The starting design was an 83-residue minibinder for the alkyl hydroperoxide reductase subunit C/thiol-specific antioxidant domain-containing protein of Mycobacteroides chelonae.

Target sequence: MAEPSVPWQLDFTARTLDGTPLAGASLYGKPAVLWFWAPQQPEAGQQAALLQAAAARNSDIAFVGIARTRPRPVTEFDGQHQMAFTQIVDPDAAIAMRFGITTRPAYVFITAHGQVTTAKKPLSQHDLRTHLERLAND

Starting design: MRDYREYPIFVMLEEVDGKIRVVFNLEDKNGIQISFQTEIKPSKNFEELKKTAKKFAKSYGVKNYPIEFYSPDGKLLAVIKNK

Computed backbone of the complex, before any changes:
């Protein structure tokens, strides 16, 4: 049996909106929420607002938006929606593929110990809260 | 027993250090992702790689279709449909 280690799904590097490198492995060790999205999705603003509020209430959980686009459309979206949680770009879907994400919006919930749960739909406030509670109690 | 899987079996193929890394992502009905990987010897015959990946999926009790094969950068390489 292999020892516990960083999931291969987090063994990536990416860029935040400002071009700063982010290692996916840095997300391991505490609960994380990955939001796979695109700015042209009609529900993107609603989902961003839910995540912003959730991030403000859950400092022990890492929140990361992963946008399938070039950086500029995300920067423009952020100017309108003021997302205070980490945003990275995945224009070629390379990060999404690690989690089997082929449609958007989608959520990936990762426990501190690397167990992955996905939701391949927009989430209500209730559903998001339910996922976060499970994640925090793990 | 019924198969509760709602999504295609995702298989990523990546060449690493002279071997092919085969990664499977599949989900139970509760959304818990089962992800595992192994390494196999390279083959220039893509049909043989698909056959090997199907064999590993079957060894884990996975019987779902379609099975979708991807490159690590999101390119769809092949789809195996049951019907």
């Amino acid at each position: 049996m292999a020892e516990p280690s960083v999931p291969w799904q987090l063994d990536f590097t990416a860029r935040t909106l400002d071009g700063t490198p982010l290692a996916g492995a840095s997300l391991y060790g505490k609960p994380a929420v990955l939001w796979f999205w695109a700015p042209q999705q009609p529900e993107a603003g609603q989902q961003a607002a839910l995540l912003q509020a959730a991030a403000a209430r859950n400092s022990d959980i890492a929140f990361v938006g992963i946008a399938r686009t070039r950086p500029r459309p995300v920067t423009e979206f952020d100017g309108q929606h003021q997302m205070a949680f980490t945003q990275i770009v995945d224009p070629d879907a390379a990060i999404a593929m690690r989690f089997g994400i082929t449609t958007r919006p989608a959520y990936v919930f990762i426990t501190a110990h690397g167990q992955v749960t996905t939701a391949k739909k927009p989430l209500s406030q209730h559903d998001l809260r339910t996922h976060l509670e499970r994640l925090a109690n793990d | 027993m019924r198969d509760y899987r709602e999504y295609p079996i995702f298989v990523m193929l990546e060449e690493v250090d002279g071997k092919i890394r085969v990664v499977f992502n599949l989900e139970d009905k509760n959304g818990i992702q089962i992800s595992f990987q192994t390494e196999i010897k390279p083959s220039k015959n893509f049909e043989e790689l698909k056959k090997t990946a199907k064999k590993f999926a079957k060894s884990y009790g996975v019987k779902n279709y379609p099975i979708e094969f991807y490159s690590p950068d999101g390119k769809l390489l092949a789809v195996i449909k049951n019907k």

All structures and binding effects described here were computed, not measured.

The binder's third strand lay along a target strand, with backbone hydrogen bonds from Gly31 to target Thr118 and from Gln33 to target Val116. Gln33 also hydrogen-bonded to target Gln9 and the backbone of Phe99. Nearby, binder Glu27 formed a salt bridge with target Lys120. Binder Val23, Ser35 and Gln37 met the target's Trp8, while Phe10 and Tyr70 rested on its Met97. Each variant was built on the baseline, the best design up to that point.

## Variant 1: four scattered edits

The edits were Val23→Leu, Asn30→Lys, Tyr70→Asn and Pro72→Leu. Val23 had packed against target Trp8, and Tyr70 against Met97 and Thr102; Asn30 and Pro72 had only grazed the target. Relative to the baseline, the predicted association was essentially unaltered.

Leu23 moved to target Gln9, Leu72 reached Arg98, and Asn70 kept Met97 but lost Thr102. Gains and losses may have cancelled, and the edits were dropped.

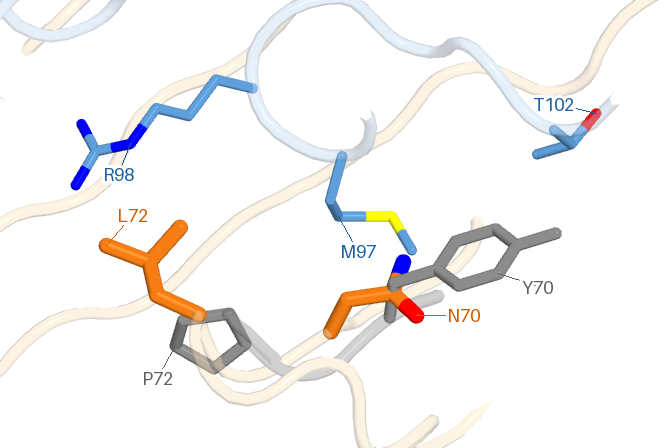
Pro72→Leu and Tyr70→Asn near target Met97, Arg98 and Thr102, with old side chains in gray, new ones in orange and target residues in blue. These views use one predicted model apiece and draw its polar contacts as dashes; the description keeps to bonds found in a majority of the models.

## Variant 2: position 30

Asn30→Ser changed a loop residue that had brushed target Thr117. The variant showed about the same predicted binding.

Serine touched Thr117 just as lightly, so this peripheral side chain probably contributed little. The baseline kept asparagine.

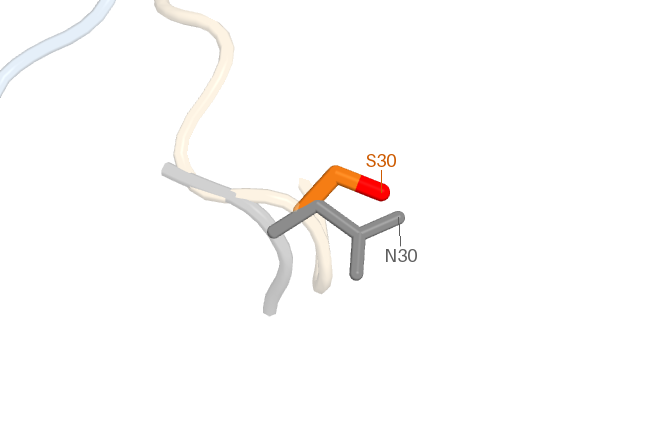
Asn30→Ser, with no target residue close enough to be drawn.

## Variant 3: position 25

Asn25→Phe replaced a second-strand residue in faint contact with target Gln9 and the stretch from Met97 to Gly100. This edit improved predicted affinity and entered the baseline.

The ring packed against target Trp8, Arg98, Phe99 and Gly100, although binder Phe10 lost its hold on Met97. A large nonpolar side chain apparently filled space that asparagine had left open. Glycine, lacking a side chain, lets such a ring approach the backbone closely.

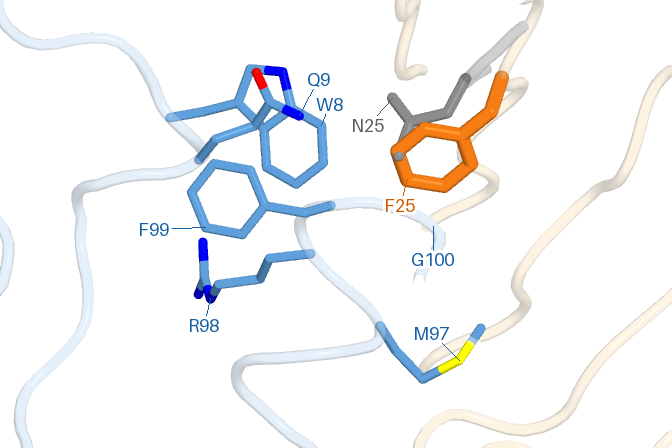
Asn25→Phe among target Trp8, Gln9, Met97, Arg98, Phe99 and Gly100.

## Variant 4: positions 10, 14, 73 and 74

This variant combined Phe10→Ile, Glu14→Met, Asp73→Lys and Gly74→Val. Phe10 had skimmed target Gly100 and Lys120, Glu14 had no lasting contact, Asp73's backbone had hydrogen-bonded to Arg68, and Gly74 had grazed Met97. The set was a predicted winner for binding, and all four edits were carried forward.

Ile10 packed on target Thr102, Met14 on Trp8, Met97 and Arg98, and Val74 on Ala93, Met97 and Thr102. Lys73 kept the backbone bond and lay against target Asp92, where a positive charge should be more welcome than a negative one. Broader nonpolar coverage plausibly helped, but no single edit could be credited.

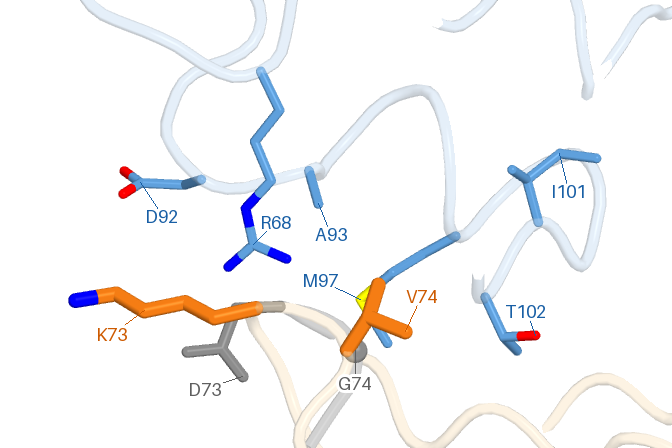
Asp73→Lys and Gly74→Val beside target Arg68, Asp92, Ala93, Met97 and Thr102.

## Variant 5: positions 12, 21, 27 and 33

The edits were Met12→Leu, Arg21→Lys, Glu27→Leu and Gln33→His. Met12 had rested on target Met97 and Gly100, Arg21 had brushed Trp8, Glu27 had paired with Lys120, and Gln33 had bonded to Gln9, Phe99 and Val116. Together they appeared to impair predicted binding severely and were discarded.

No reliable bound arrangement emerged. Removing the salt bridge while disturbing Gln33's hydrogen bonds was a plausible cause.

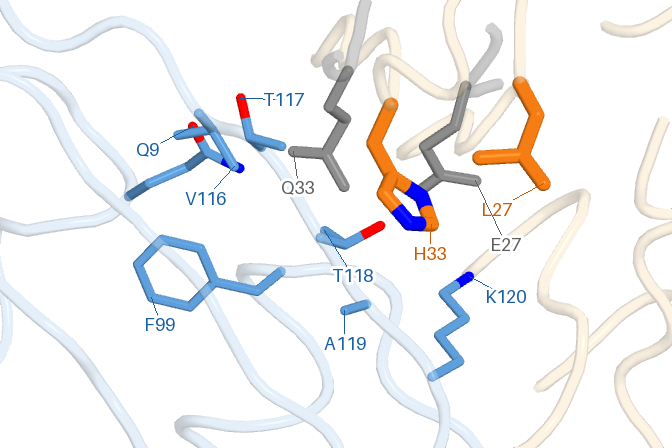
Gln33→His and Glu27→Leu, overlaid on the earlier pose near target Gln9, Phe99, Val116 and Lys120.

## Variant 6: positions 31, 32, 37 and 70

Gly31→Leu, Ile32→Leu, Gln37→Val and Tyr70→Pro came together. The original residues had contacted target Thr118, Gln115, Trp8 and Thr102, respectively. The predictions suggested a far less potent binder, so the baseline stood.

The complex could not be modelled with confidence. Proline lacks the amide hydrogen used in strand pairing and may have disrupted the binder's sheet; leucine at 31 may also have crowded the target.

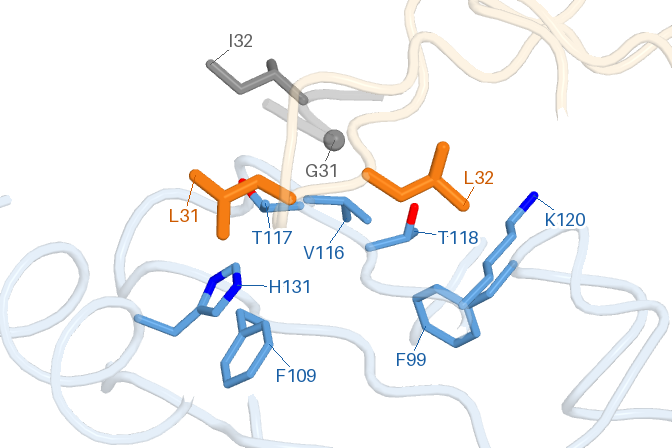
Ile32→Leu and Gly31→Leu, overlaid on the earlier pose near target Val116, Thr117 and Thr118.

## Variant 7: position 71

Ser71→Gly removed a fourth-strand side chain that had scarcely touched target Met97. Relative to the baseline, it weakened the predicted association and was not kept.

The faint contact remained, but binder Lys73 lost target Arg68 and Asp92, and Ile10 lost Thr102. Glycine's flexibility may have loosened the neighboring loop, showing how a residue can matter by positioning others.

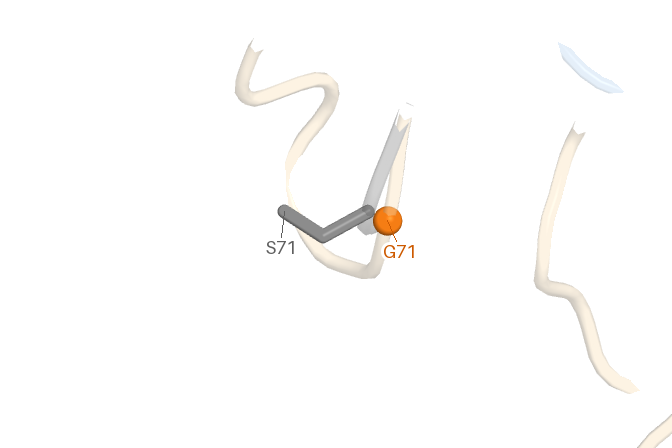
Ser71→Gly, with no target residue near enough to appear.

## Variant 8: position 27

Glu27→Lys reversed the charge of the residue paired with target Lys120. The variant showed poorer predicted binding, and glutamate stayed.

Lys27 hydrogen-bonded to and packed against target Thr118, but the salt bridge disappeared, as did binder Gly31's backbone bond to Thr118. The new contacts apparently could not make up for those losses and for placing like charges together.

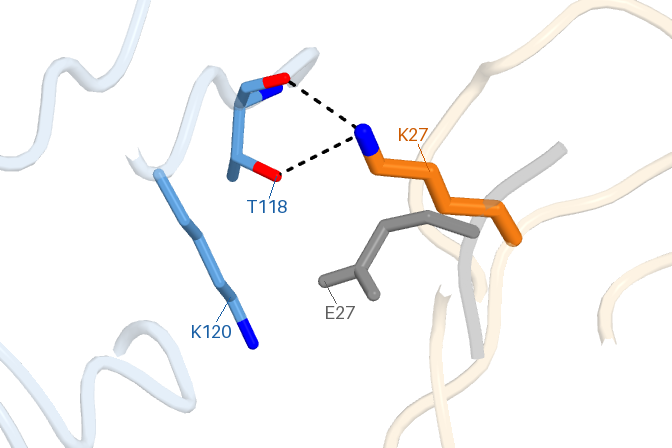
Glu27→Lys beside target Thr118 and Lys120.

## Variant 9: position 33

Gln33→Trp replaced the residue that had hydrogen-bonded to target Gln9, Phe99 and Val116. This edit sharply weakened predicted affinity and was rejected.

The binder no longer found a convincing placement. Glutamine's slim amide can both donate and accept hydrogen bonds; tryptophan probably could neither reproduce them nor fit the same space.

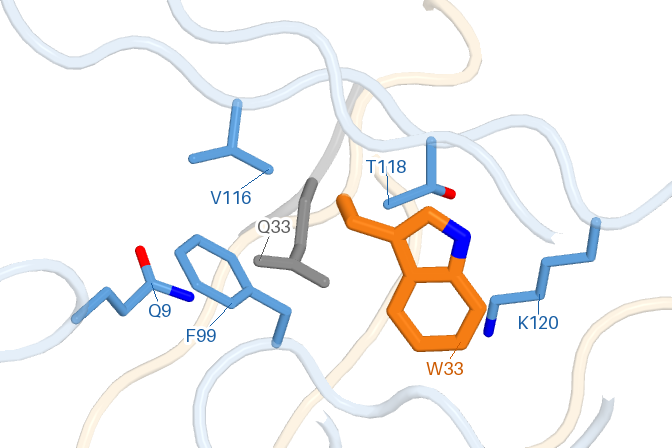
Gln33→Trp, overlaid on the earlier pose near target Gln9, Phe99 and Val116.

## Variant 10: position 73

Lys73→Leu altered the loop residue that had lain against target Asp92 and bonded through its backbone to Arg68. It was a predicted loser for binding, and lysine was retained.

Leu73 made no persistent contact. Binder Val74 also lost target Ala93 and Thr102, and Ile10 lost Thr102, though Pro72 gained Met97. Lysine's attraction to Asp92 may have helped hold this whole edge down.

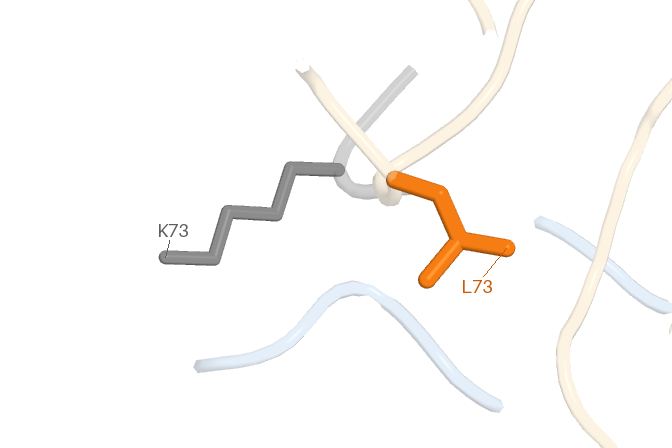
Lys73→Leu, with the old binder overlaid on the new pose and no target residue close enough to be drawn.

## Variant 11: position 31

Gly31→Ala added a methyl group where the binder's backbone paired with target Thr118. It appeared to have no real effect on predicted binding, so glycine stayed.

Ala31 kept the hydrogen bond and added nothing. A backbone contact can survive a modest side-chain change.

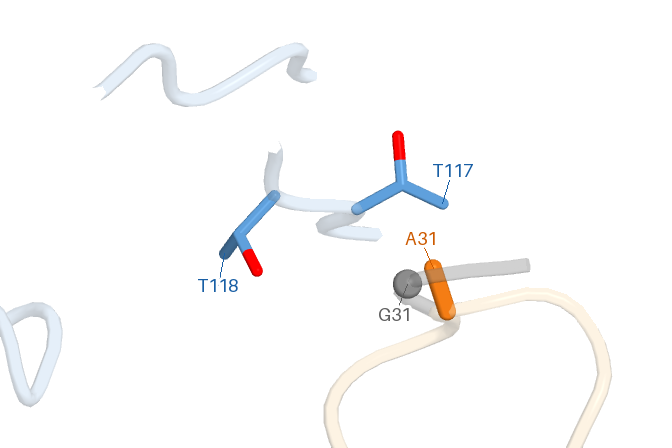
Gly31→Ala next to target Thr117 and Thr118.

## Variant 12: positions 33, 35, 37 and 72

The edits were Gln33→Met, Ser35→Val, Gln37→Val and Pro72→Leu. Gln33 had made its hydrogen bonds, Ser35 no longer had a steady partner, Gln37 had packed on target Trp8, and Pro72 had grazed Met97. The combination was predicted to make the binder less potent and was set aside.

Met33 preserved the backbone pairing with target Val116 and packed on Phe99, but lost glutamine's side-chain hydrogen bonds. Val37 still met Trp8, and Leu72 reached Ala93 and Met97, while binder Lys73 came away from the target. The added packing seemingly did not repay the lost polar contacts.

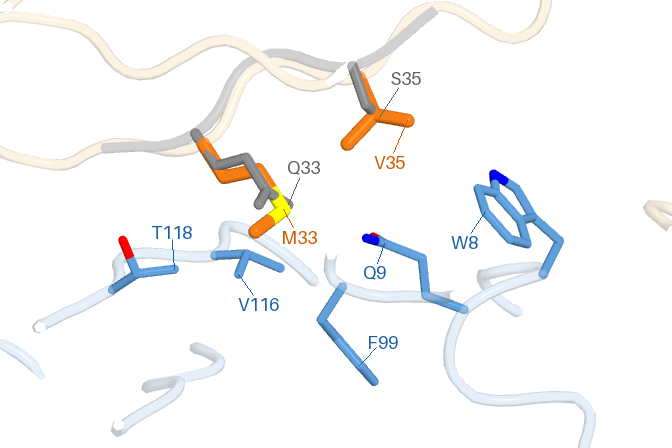
Gln33→Met and Ser35→Val near target Trp8, Gln9, Phe99 and Val116.

## Variant 13: positions 7, 14, 31 and 33

This variant carried Tyr7→Trp, Met14→Ile, Gly31→His and Gln33→Leu. Tyr7 had brushed target Lys120, Met14 had covered Trp8, Met97 and Arg98, and Gly31 and Gln33 had paired with the target strand. Relative to the baseline, the predicted association was much weaker, and the edits were dropped.

Both backbone pairings survived, but Leu33 could not bond to target Gln9 or Phe99. Ile14 lost Arg98, Trp7 found no stable partner, and the binder's 73–74 segment shed contacts. Strand pairing alone was apparently insufficient.

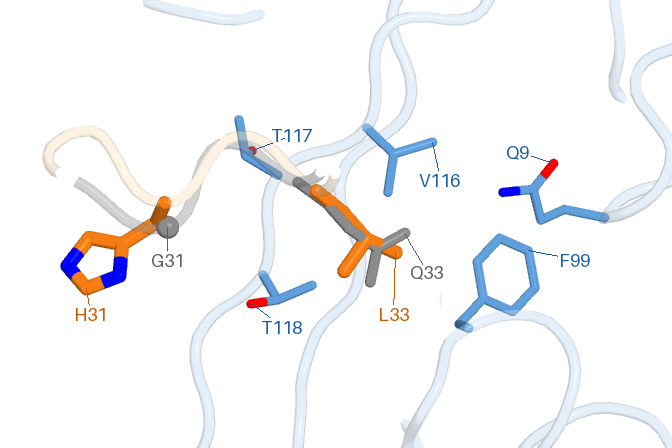
Gln33→Leu and Gly31→His near target Gln9, Phe99, Val116 and Thr118.

## Variant 14: positions 2, 27, 33 and 72

The edits were Arg2→Met, Glu27→Pro, Gln33→Asn and Pro72→Leu. Arg2 had no regular target contact and Pro72 only a slight one, whereas Glu27 and Gln33 had made their salt bridge and hydrogen bonds. The variant showed far poorer predicted binding and went no further.

Its position on the target was unresolved. Proline removed the charge and may have distorted the second strand, while asparagine may have been too short to reach glutamine's partners.

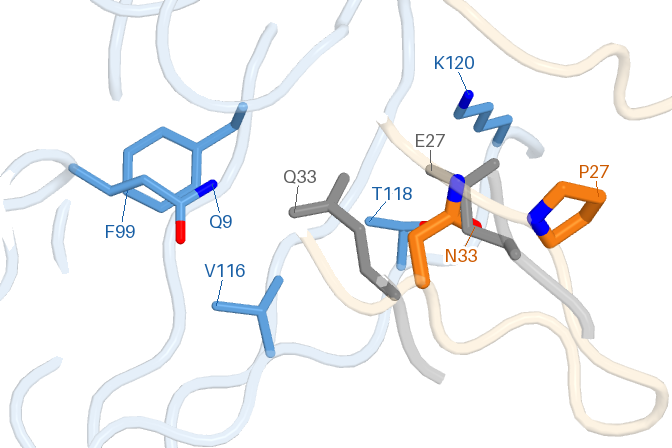
Gln33→Asn and Glu27→Pro, overlaid on the earlier pose near target Gln9, Phe99, Val116 and Lys120.

## Variant 15: position 25

Phe25→Asp replaced the ring lying against target Arg98, Phe99 and Gly100. This edit greatly weakened predicted affinity, and phenylalanine remained.

No trustworthy complex was obtained. Despite the nearby arginine, aspartate probably sacrificed packing and put a charge where water would be excluded. That reading fitted the predicted order here: phenylalanine, then neutral asparagine, then aspartate.

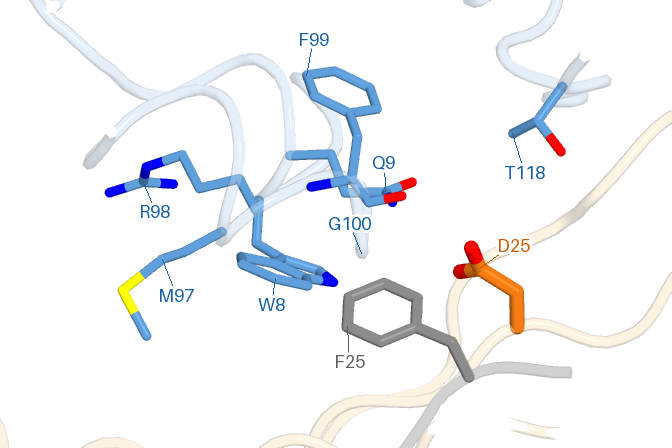
Phe25→Asp, overlaid on the earlier pose near target Trp8, Arg98, Phe99 and Gly100.

## Variant 16: positions 12, 27, 33 and 73

Met12→Phe, Glu27→Asn, Gln33→Leu and Lys73→Arg were combined. The old residues had engaged, in order, target Met97 and Gly100; Lys120; Gln9, Phe99 and Val116; and Arg68 and Asp92. The set was a heavy loser in predicted binding and was discarded.

The binder had no dependable docking position. Losing both Glu27's charge and Gln33's amide may explain this, leaving Phe12 and Arg73 impossible to judge.

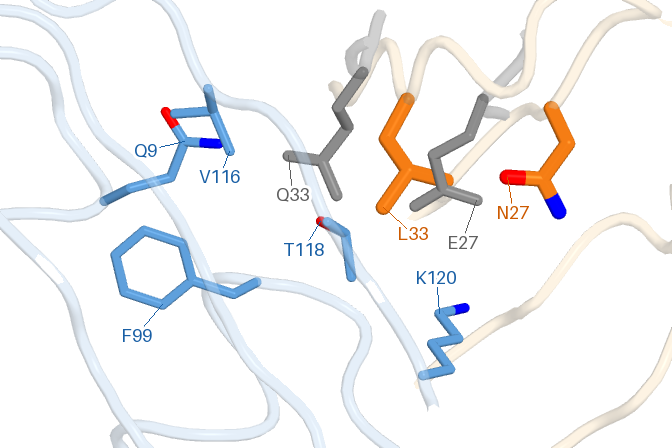
Gln33→Leu and Glu27→Asn near target Gln9, Phe99, Val116 and Lys120.

## Variant 17: positions 32 and 33

Ile32→Leu accompanied Gln33→Trp. Ile32 had packed on target Gln115, next to Gln33's hydrogen bonds. The pair appeared to impair predicted binding drastically and was not adopted.

Again no credible complex formed. Tryptophan had done the same alone, so it was the likely cause, and leucine offered no rescue.

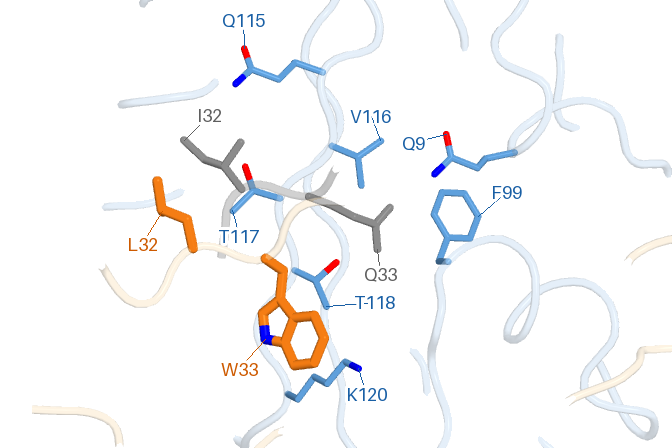
Gln33→Trp and Ile32→Leu near target Gln9, Phe99, Gln115 and Val116.

## Variant 18: positions 23 and 55

Val23→Ala was paired with Lys55→Arg. Val23 had packed on target Trp8, while Lys55, in the binder's helix, had no sustained target contact. The predictions suggested a more potent binder, and both edits joined the baseline.

Ala23 still touched Trp8, Arg55 stayed clear of the target, and binder Val74 lost Ala93. These contacts did not explain the gain, and neither edit was tested alone.

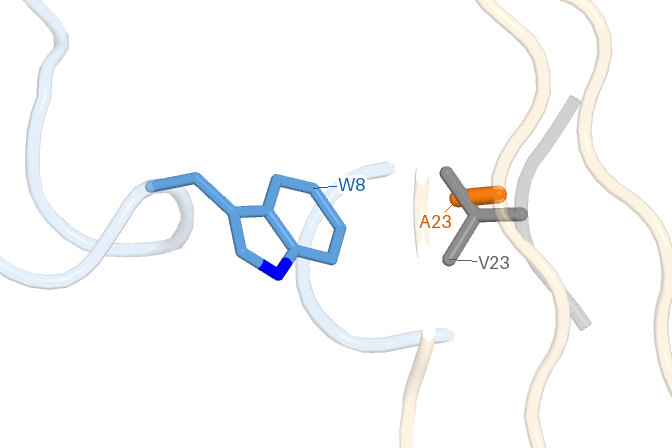
Val23→Ala beside target Trp8.

## What this target wants

The best design was variant 18, predicted to bind far better than the start, with a confidently modelled interface. It carried Phe10→Ile, Glu14→Met, Val23→Ala, Asn25→Phe, Lys55→Arg, Asp73→Lys and Gly74→Val.

Final design: MRDYREYPIIVMLMEVDGKIRVAFFLEDKNGIQISFQTEIKPSKNFEELKKTAKRFAKSYGVKNYPIEFYSPKVKLLAVIKNK

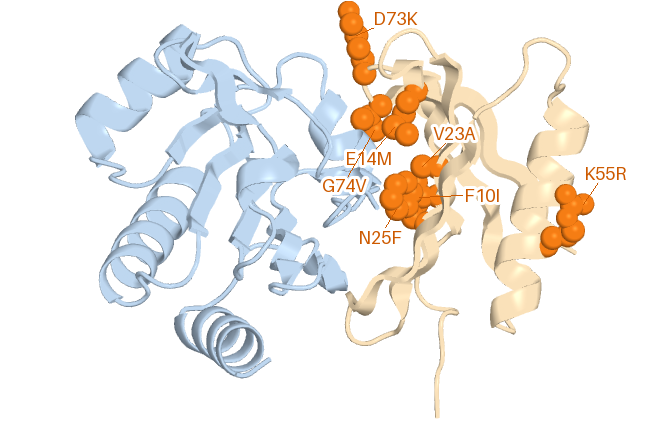
The whole final complex, with the target in pale blue, the binder in pale orange and side chains that differ from the start as orange spheres.

The predictions favored a binder strand paired with target Val116 and Thr118, with glycine or alanine at 31 and glutamine at 33 to reach target Gln9 and Phe99. Every variant replacing Gln33 fared worse, although only tryptophan was tested alone. They also favored complementary charges: binder Glu27 facing target Lys120, and Lys73 facing Asp92.

Between these polar contacts, the models preferred nonpolar packing. The clearest case was binder Phe25, against target Trp8 and Arg98 through Gly100. Binder Ile10, Met12, Met14 and Val74 together covered the surface from Met97 to Thr102, and alanine sufficed at 23 beside Trp8, though their individual contributions were not established.

The predictions argued against aspartate at 25, a positive charge at 27, glycine at 71, leucine at 73 and, less certainly, prolines introduced into the strands. Above all, they favored adding packing where space was open while preserving the hydrogen bonds and charge pairs already in place.